Mutating a minibinder against a viral phosphatidic acid phosphatase type 2 domain protein

The target was a phosphatidic acid phosphatase type 2/haloperoxidase domain-containing protein from a viral metagenome, possibly just one domain of it.

Target sequence: MNNCTNLIEKLIYKLGKYGPIILLLYSLFLLWNNENLFFYYTIGIFVNSLLNLILKGILQHPRPSEDPKEFELALKNGKRFIFKDGIIPHDIFGMPSGHTQSAVFSSVYIYLSLRQVKVFVFYLVISLITIYQRIKYNYHTLLQTIIGGIIGIMFAYYVYYLAQEKITGSIREKPDDFAPI

Starting binder sequence: SEQDEILDIVAELAEKVIEAELKEMGLSPDADVDVLLIQMQIFKVLVKVLKARKKAKKKKKKKS

The two are predicted to dock like this:
Amino acid sequence: MNNCTNLIEKLIYKLGKYGPIILLLYSLFLLWNNENLFFYYTIGIFVNSLLNLILKGILQHPRPSEDPKEFELALKNGKRFIFKDGIIPHDIFGMPSGHTQSAVFSSVYIYLSLRQVKVFVFYLVISLITIYQRIKYNYHTLLQTIIGGIIGIMFAYYVYYLAQEKITGSIREKPDDFAPI
Amino acid sequence: SEQDEILDIVAELAEKVIEAELKEMGLSPDADVDVLLIQMQIFKVLVKVLKARKKAKKKKKKKS
């Protein structure tokens, strides 16, 4: 391996690790001039992060790097965040993937907001690099990233619906008889 | 307003969650942290930005 290959691998690692942050900052820039979409994106991305923590606590799936014996012991003692090497605590739960859920949320919300395919392709490229990095470094299984993506898609649609309902809310301010159809 | 109420609730929740996560992990702001926590810290800053933008909009509306 030469120095050029090593630099590319380091770049891919950093882009994957920080992909959700890159997309967050770019999303804020893209939405800056639409106050309603900007507001709901800001609330949505934070609540998406809380949803990830809640779902991890409900599902209680170990990361692929987790030793089964240590995981069971931590779970039995109610210890979710542990120091494996005495350096950095980590969440022992891996499903859904937080990186994937965040990156996909941003991708879908921005596409729904802007309807610009070129921007969406950029978001997909960054999201794929992020997923690759999580799997390659054994932070998540493929299934954990797929579930993260599904939750990210669903929540992005929900938050975008809320943003659009606020714009059209005056039409529905009158008592709304439940109309079947 | 409804957006102001949502912002106040979420901002308070964000501060409590971020404090609890950092305290449990024993991490400083300069430590290598999970991206999820970085996004939550960015949200604290964004709460201030959202409040500043709404204040500026109200001031502009009153002058017109």
């Amino acid at each position: 391996m030469n120095n050029c290959t090593n630099l590319i691998e380091k770049l891919i690692y950093k882009l994957g690790k920080y992909g959700p942050i890159i997309l967050l900052l770019y999303s804020l820039f893209l939405l800056w001039n639409n106050e309603n979409l900007f507001f709901y994106y800001t609330i949505g991305i934070f609540v998406n992060s809380l949803l990830n923590l809640i779902l991890k606590g409900i599902l209680q799936h170990p990361r692929p790097s987790e030793d089964p014996k240590e995981f069971e012991l931590a779970l039995k003692n109610g210890k979710r965040f542990i120091f494996k090497d005495g350096i950095i605590p980590h969440d022992i739960f891996g499903m859904p993937s937080g990186h994937t859920q965040s990156a996909v949320f941003s991708s879908v919300y921005i596409y729904l907001s802007l309807r610009q395919v070129k921007v969406f392709v950029f978001y997909l490229v960054i999201s794929l690099i992020t997923i690759y990095q999580r799997i390659k470094y054994n932070y998540h299984t493929l299934l954990q990233t797929i579930i993260g993506g599904i939750i990210g898609i669903m929540f992005a649609y929900y938050v975008y619906y809320l943003a659009q309902e606020k714009i059209t809310g005056s039409i529905r301010e009158k008592p709304d008889d439940f109309a079947p159809i | 307003s409804e957006q102001d109420e949502i912002l106040d609730i979420v901002a308070e929740l964000a501060e409590k969650v971020i404090e609890a996560e950092l305290k449990e992990m024993g991490l400083s702001p300069d430590a290598d942290v999970d991206v999820l926590l970085i996004q939550m810290q960015i949200f604290k800053v964004l709460v201030k930005v959202l409040k500043a933008r709404k204040k500026a909009k109200k001031k502009k509306k009153k002058k017109s």

All the structures and binding effects described here were computed, and none was measured.

With the starting design as the reference, we begin with Ile38Val, for which predicted affinity was lower. Ile38, in the binder's second helix, had rested against the target's Ile21. Valine is one carbon shorter and may have reached that neighbor less well, but the mutant could not be placed reliably on the target, so this is only an inference. Ile38 stayed.

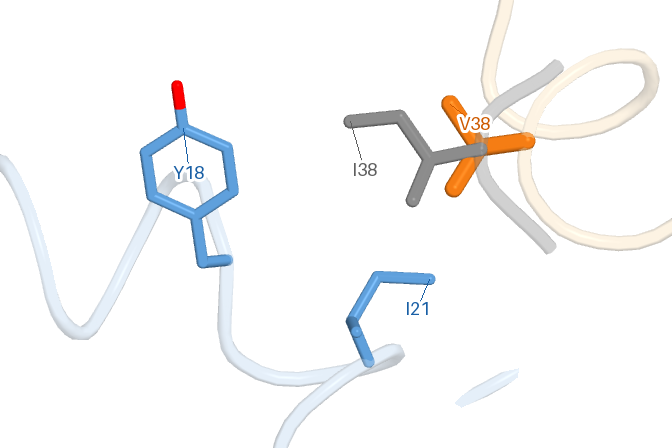
Ile38Val near the target's Tyr18 and Ile21, with the old side chain in gray, the new one in orange and target residues in blue. In every panel, a dashed line is a polar contact in that particular model; the description keeps to bonds found in a majority of the models.

The next mutant combined Gln3Tyr and Gln39Met, and the modelled interaction got weaker. Gln3, in the binder's first helix, had hydrogen-bonded to the target's Asn36 and leaned on its Phe39. Gln39, in the second helix, had touched the target's Ile21 and hydrogen-bonded to its Ser102, a bond that methionine is poorly equipped to make. With two mutations and no trustworthy model of the complex, neither could be blamed alone. Both were dropped.

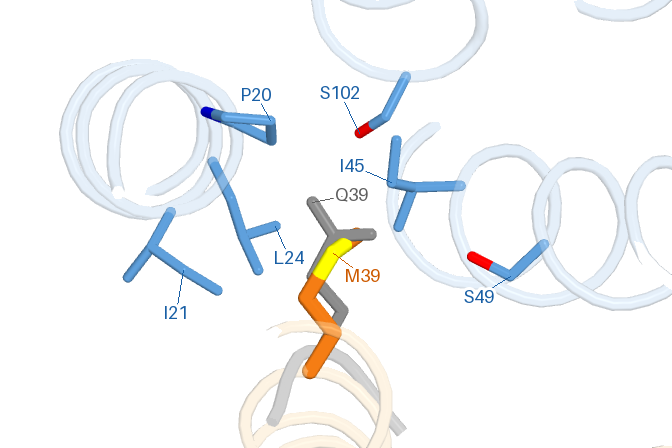
Gln39Met among the target's Pro20, Ile21, Leu24, Ile45, Ser49 and Ser102.

Glu24Ala together with Val35Leu was predicted to weaken binding. Glu24, in the binder's first helix, had lain against Phe81 on a target strand. Val35, in the loop between the binder's helices, had nestled among the target's Tyr18, Ile21 and His99. One side chain shrank while the other grew, and either might have disturbed the fit, but the mutant's position was too uncertain to tell. The reference stood.

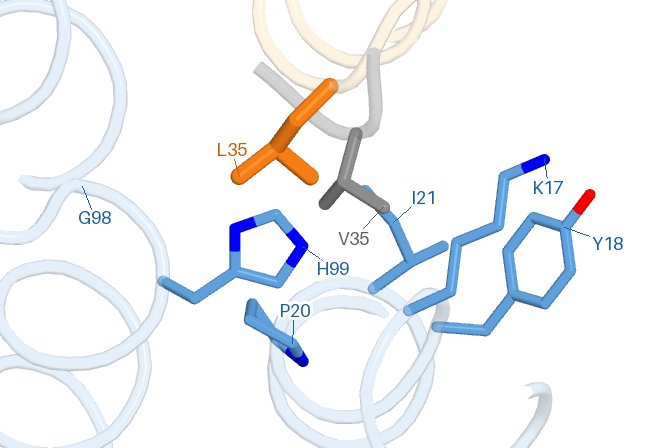
Val35Leu beside the target's Lys17, Tyr18, Pro20, Ile21, Gly98 and His99.

Glu24Asp left predicted affinity essentially unchanged. Aspartate kept the negative charge on a shorter arm, and where glutamate had touched the target's Phe81, it made no consistent contact. That touch therefore seems to have been worth little. With nothing gained, Glu24 was retained.

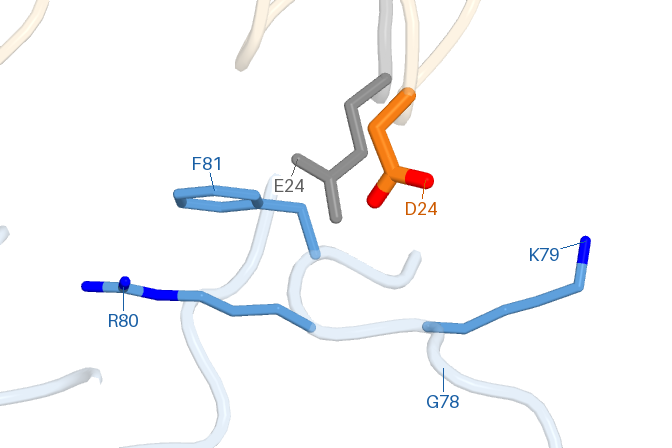
Glu24Asp near the target's Gly78, Lys79, Arg80 and Phe81, with the old binder superimposed on the new pose.

For Ile42Leu, the modelled interaction was weaker. Ile42, in the binder's second helix, had fitted against the target's Ile21 and Leu24. Leucine is the same size and similarly hydrophobic but branches one carbon farther out, so shape may matter here. No dependable arrangement of the mutant complex emerged to check that idea, and isoleucine remained.

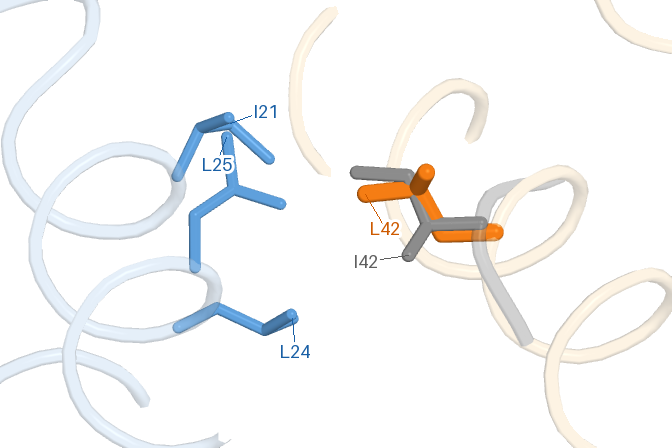
Ile42Leu next to the target's Ile21, Leu24 and Leu25.

Glu24Lys lowered predicted affinity and was set aside. The binding geometry was unresolved, so contacts could not explain the result. Aspartate had already given up the contact with the target's Phe81 at no evident cost, which points instead toward the reversal of charge. A lysine might be unwelcome near the target's positively charged Arg80.

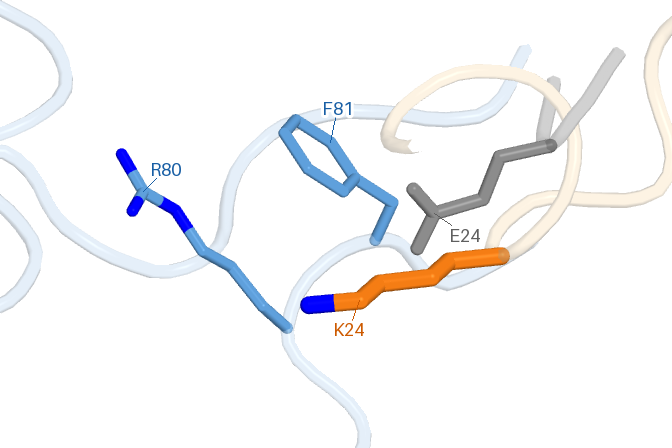
Glu24Lys by the target's Arg80 and Phe81, with the mutant superimposed on the earlier design's pose.

Arg53Phe was predicted to weaken binding greatly. Toward the end of the binder's second helix, Arg53 had lain along the target's Trp32 and hydrogen-bonded to that residue's backbone. Phenylalanine can pack against a tryptophan, but its side chain has no hydrogen bond donor. Losing that polar anchor is a plausible cause, although the mutant gave no reliable structure. Arg53 was kept.

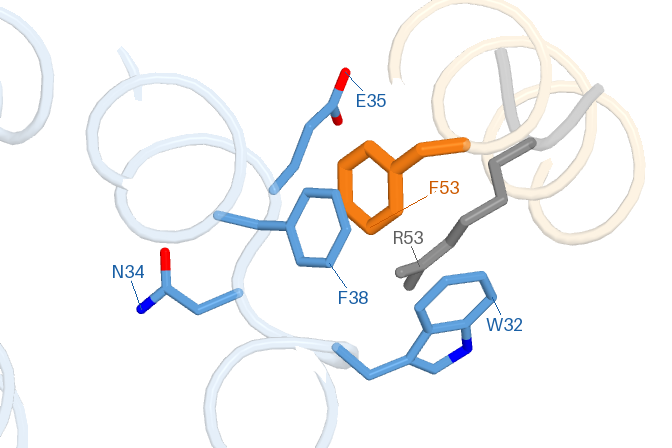
Arg53Phe alongside the target's Trp32, Asn34, Glu35 and Phe38.

With Leu13Lys, predicted affinity fell. Leu13, in the binder's first helix, had touched the target's Leu50 on a hydrophobic stretch of helix. Where the lysine would settle was unclear, but bringing a charge onto such a surface usually means giving up water with no partner in return. The starting design was still the reference.

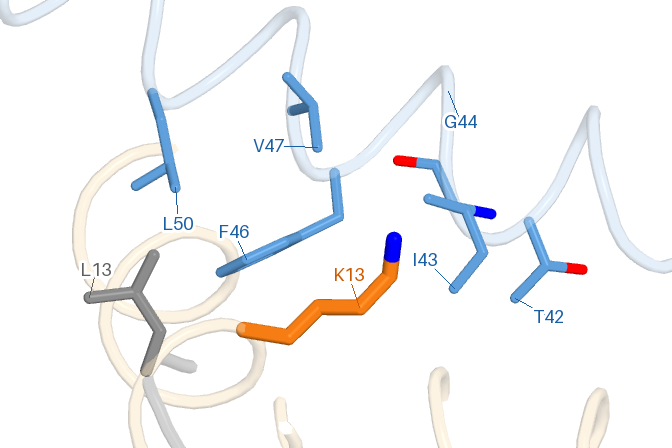
Leu13Lys near the target's Thr42, Ile43, Phe46, Val47 and Leu50, with the mutant overlaid on the earlier design's pose.

Gln39Glu made the modelled interaction stronger. The binder's glutamate preserved the glutamine's contact with the target's Ile21 and its hydrogen bond to Ser102, while adding packing against Leu24 and a hydrogen bond to Ser49. Both carboxylate oxygens can accept hydrogen bonds, which suits a site lined with serine hydroxyls. In the binder's loop, Leu36 picked up the target's Asn52 and Leu27 let go of its Pro89. This mutant became the reference.

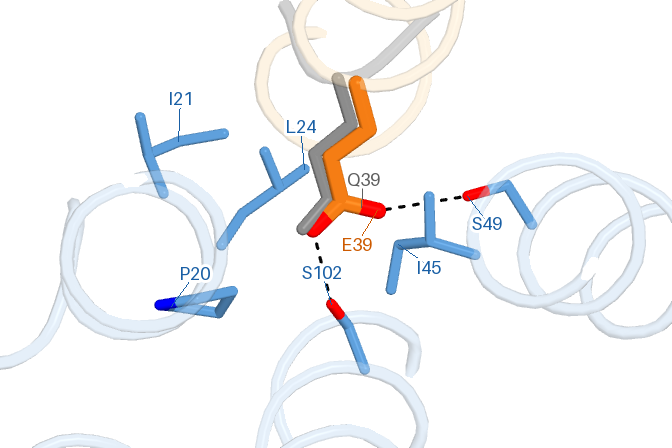
Gln39Glu surrounded by the target's Pro20, Ile21, Leu24, Ile45, Ser49 and Ser102.

On that background, Glu21Leu raised predicted affinity. Glu21, in the binder's first helix, had only grazed the target's Leu53 and Phe81, whereas leucine sat against both. The binder's Leu13 also gained contact with the target's Phe46. The likely benefit came from putting a nonpolar side chain, in place of a charge, between nonpolar neighbors. Leu21 joined Glu39 in the new reference.

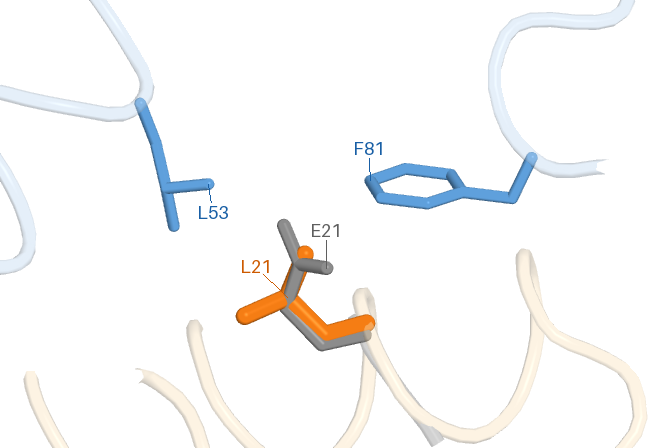
Glu21Leu facing the target's Leu53 and Phe81.

Glu39Asn made no real difference to predicted affinity. Asparagine still hydrogen-bonded to the target's Ser49 and Ser102 and still touched its Leu24, while trading Ile21 for Ile45. Since a neutral side chain did about as well, the earlier gain over glutamine probably owed more to engaging both serines than to charge. The reference kept Glu39.

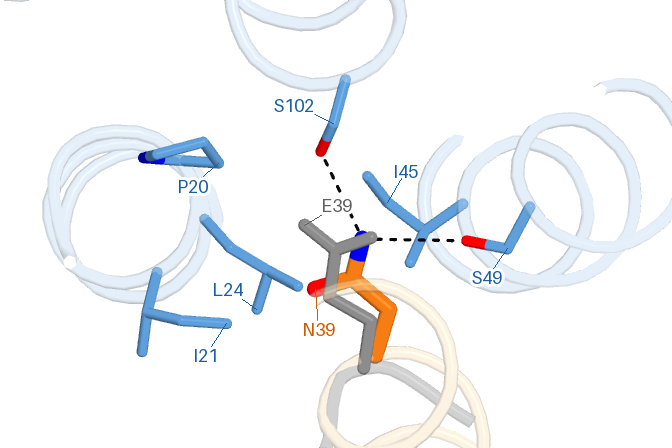
Glu39Asn amid the target's Pro20, Ile21, Leu24, Ile45, Ser49 and Ser102.

After Leu50Phe, the modelled interaction was about as strong as before. Leu50, in the binder's second helix, had been in contact with the target's Phe38 and Phe39, and the new ring touched these and Thr42 as well. Apparently there was room for a larger hydrophobic group, but leucine already did the job, and it stayed.

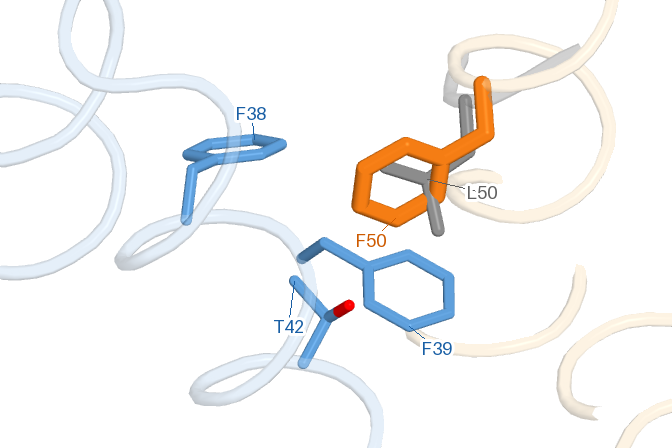
Leu50Phe against the target's Phe38, Phe39 and Thr42.

The pairing of Gln3Arg with Ile38His was predicted to strengthen binding greatly. The binder's Arg3 kept the hydrogen bond to the target's Asn36 and the contact with its Phe39, and now also lay against Asn36. Where the binder's Ile38 had touched only the target's Ile21, His38 packed against Pro20, Gly98 and His99 and hydrogen-bonded to Ser102 and the backbone of Gly98. A flat ring with polar nitrogens plausibly suits this partly polar pocket.

The whole binder also shifted. Its Leu7 gained the target's Phe38 and Thr42, its Ile6 and Val10 left the target's Ile43, and its Glu2 lost a salt bridge to the target's Lys166. Its Asp4 came near the target's like-charged Glu35. Although the histidine's contacts were striking, neither mutation was tested alone, so the credit belongs to the pair. Both were carried into the new reference.

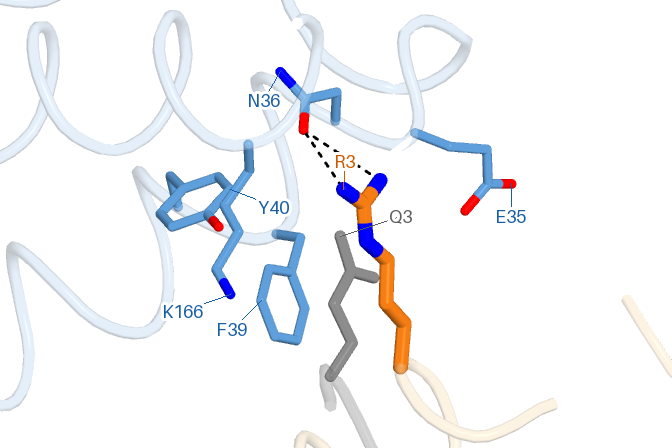
Gln3Arg near the target's Glu35, Asn36, Phe39, Tyr40 and Lys166.

Predicted affinity was far lower for Ile42Arg. The binder's isoleucine had packed against the target's Ile21 and Leu24, while arginine abandoned both and hydrogen-bonded to Ser49. The binder moved, and its Leu7 lost the target's Phe38. Salt bridges formed from the binder's Glu2 and Arg3 to the target's Lys166 and Glu35, respectively, but evidently did not compensate. Taken with the leucine result, this suggests that position 42 needs both hydrophobicity and the right shape. Ile42 remained.

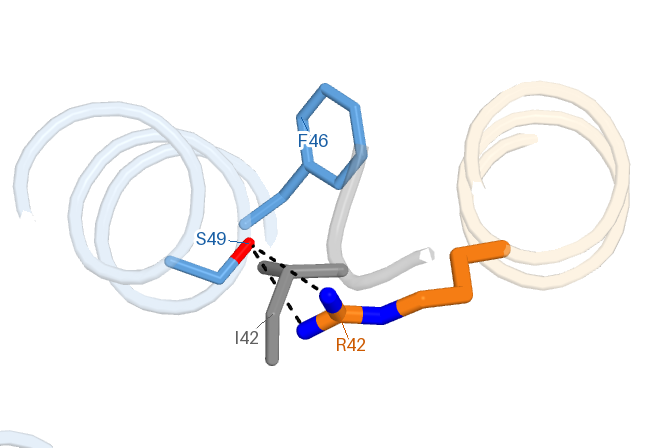
Ile42Arg near the target's Phe46 and Ser49, with the old binder overlaid on the new pose.

When Val35Leu was combined with His38Ile, the modelled interaction got much weaker. The binder's Val35, which in the reference touched the target's Pro89, gave way to a leucine lying against Pro20, Ile21 and His99. The restored Ile38 touched only the target's Ile21, and the histidine's hydrogen bonds to Gly98 and Ser102 were gone. The binder shifted, its Leu36 gaining the target's Ser49 and Leu53 and its Leu7 losing the target's Phe38. This fits an important role for His38, but Val35Leu had been in an earlier unfavorable pair and may have contributed. Neither mutation was adopted.

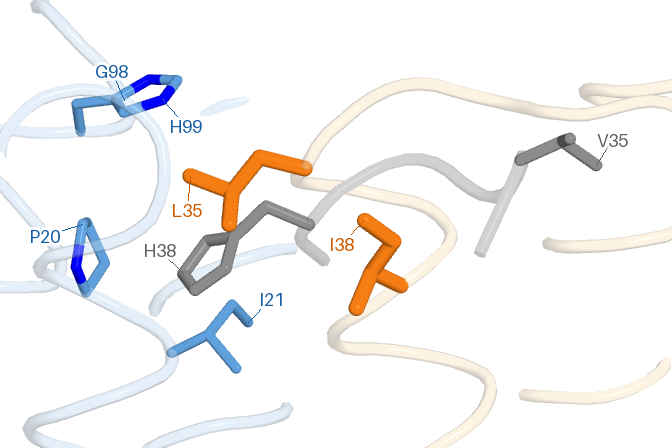
His38Ile and Val35Leu by the target's Pro20, Ile21, Gly98 and His99, with the old binder superimposed on the new pose.

Leu13Phe had no appreciable effect on predicted affinity. Both side chains rested on the target's Phe46, and the ring found no additional partner. Considering the earlier lysine, this binder position seems to want a nonpolar residue without being particular about size. The reference was unchanged.

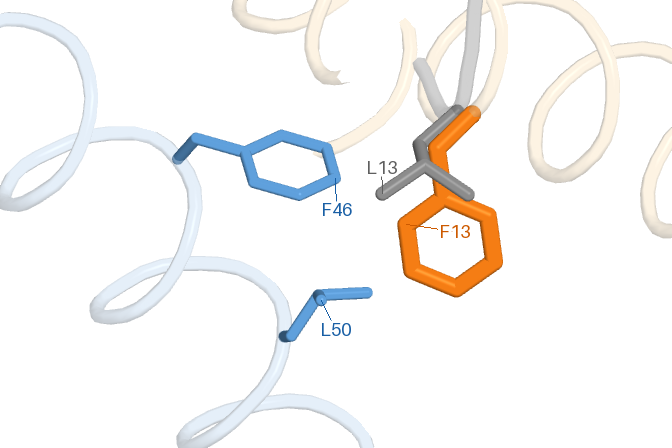
Leu13Phe beside the target's Phe46 and Leu50.

The best design overall thus carried Gln3Arg, Glu21Leu, Ile38His and Gln39Glu. Its interface was modelled with confidence, and its predicted affinity was far higher than that of the starting design.

Final binder sequence: SERDEILDIVAELAEKVIEALLKEMGLSPDADVDVLLHEMQIFKVLVKVLKARKKAKKKKKKKS

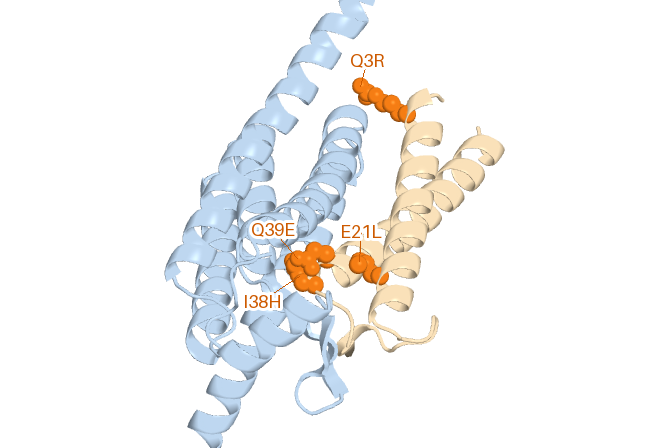
The whole final complex, with the target in pale blue, the binder in pale orange and the side chains that differ from the start as orange spheres.

For this target, the predictions favored broad hydrophobic packing with a few well-placed polar anchors. The binder's Leu7, Val10, Leu13, Phe43, Leu46 and Leu50 covered the target helix bearing Phe38, Phe39 and Phe46, though of these only positions 13 and 50 were varied, and both tolerated phenylalanine. The models preferred leucine to glutamate at binder position 21, by the target's Phe81, and isoleucine at position 42, against the target's Ile21 and Leu24.

Among the binder's polar residues, the predictions favored His38, reaching the target's Gly98 and Ser102, in company with Arg3 at the target's Asn36. Position 39 did best with glutamate or asparagine. Both engaged the target's serines before the binder shifted, though in the final complex Glu39 instead formed a salt bridge with the target's Lys56. Arg53 was worth keeping for its hold on the target's Trp32, and it also paired with the target's Glu35 in the final model.

The predictions argued against positive charge at binder positions 13, 24 and 42, against valine at 38 or leucine at 42, and against replacing Arg53 with phenylalanine. They rewarded side chains whose shape and polarity matched their neighbors on the target, and gave little for extra bulk alone.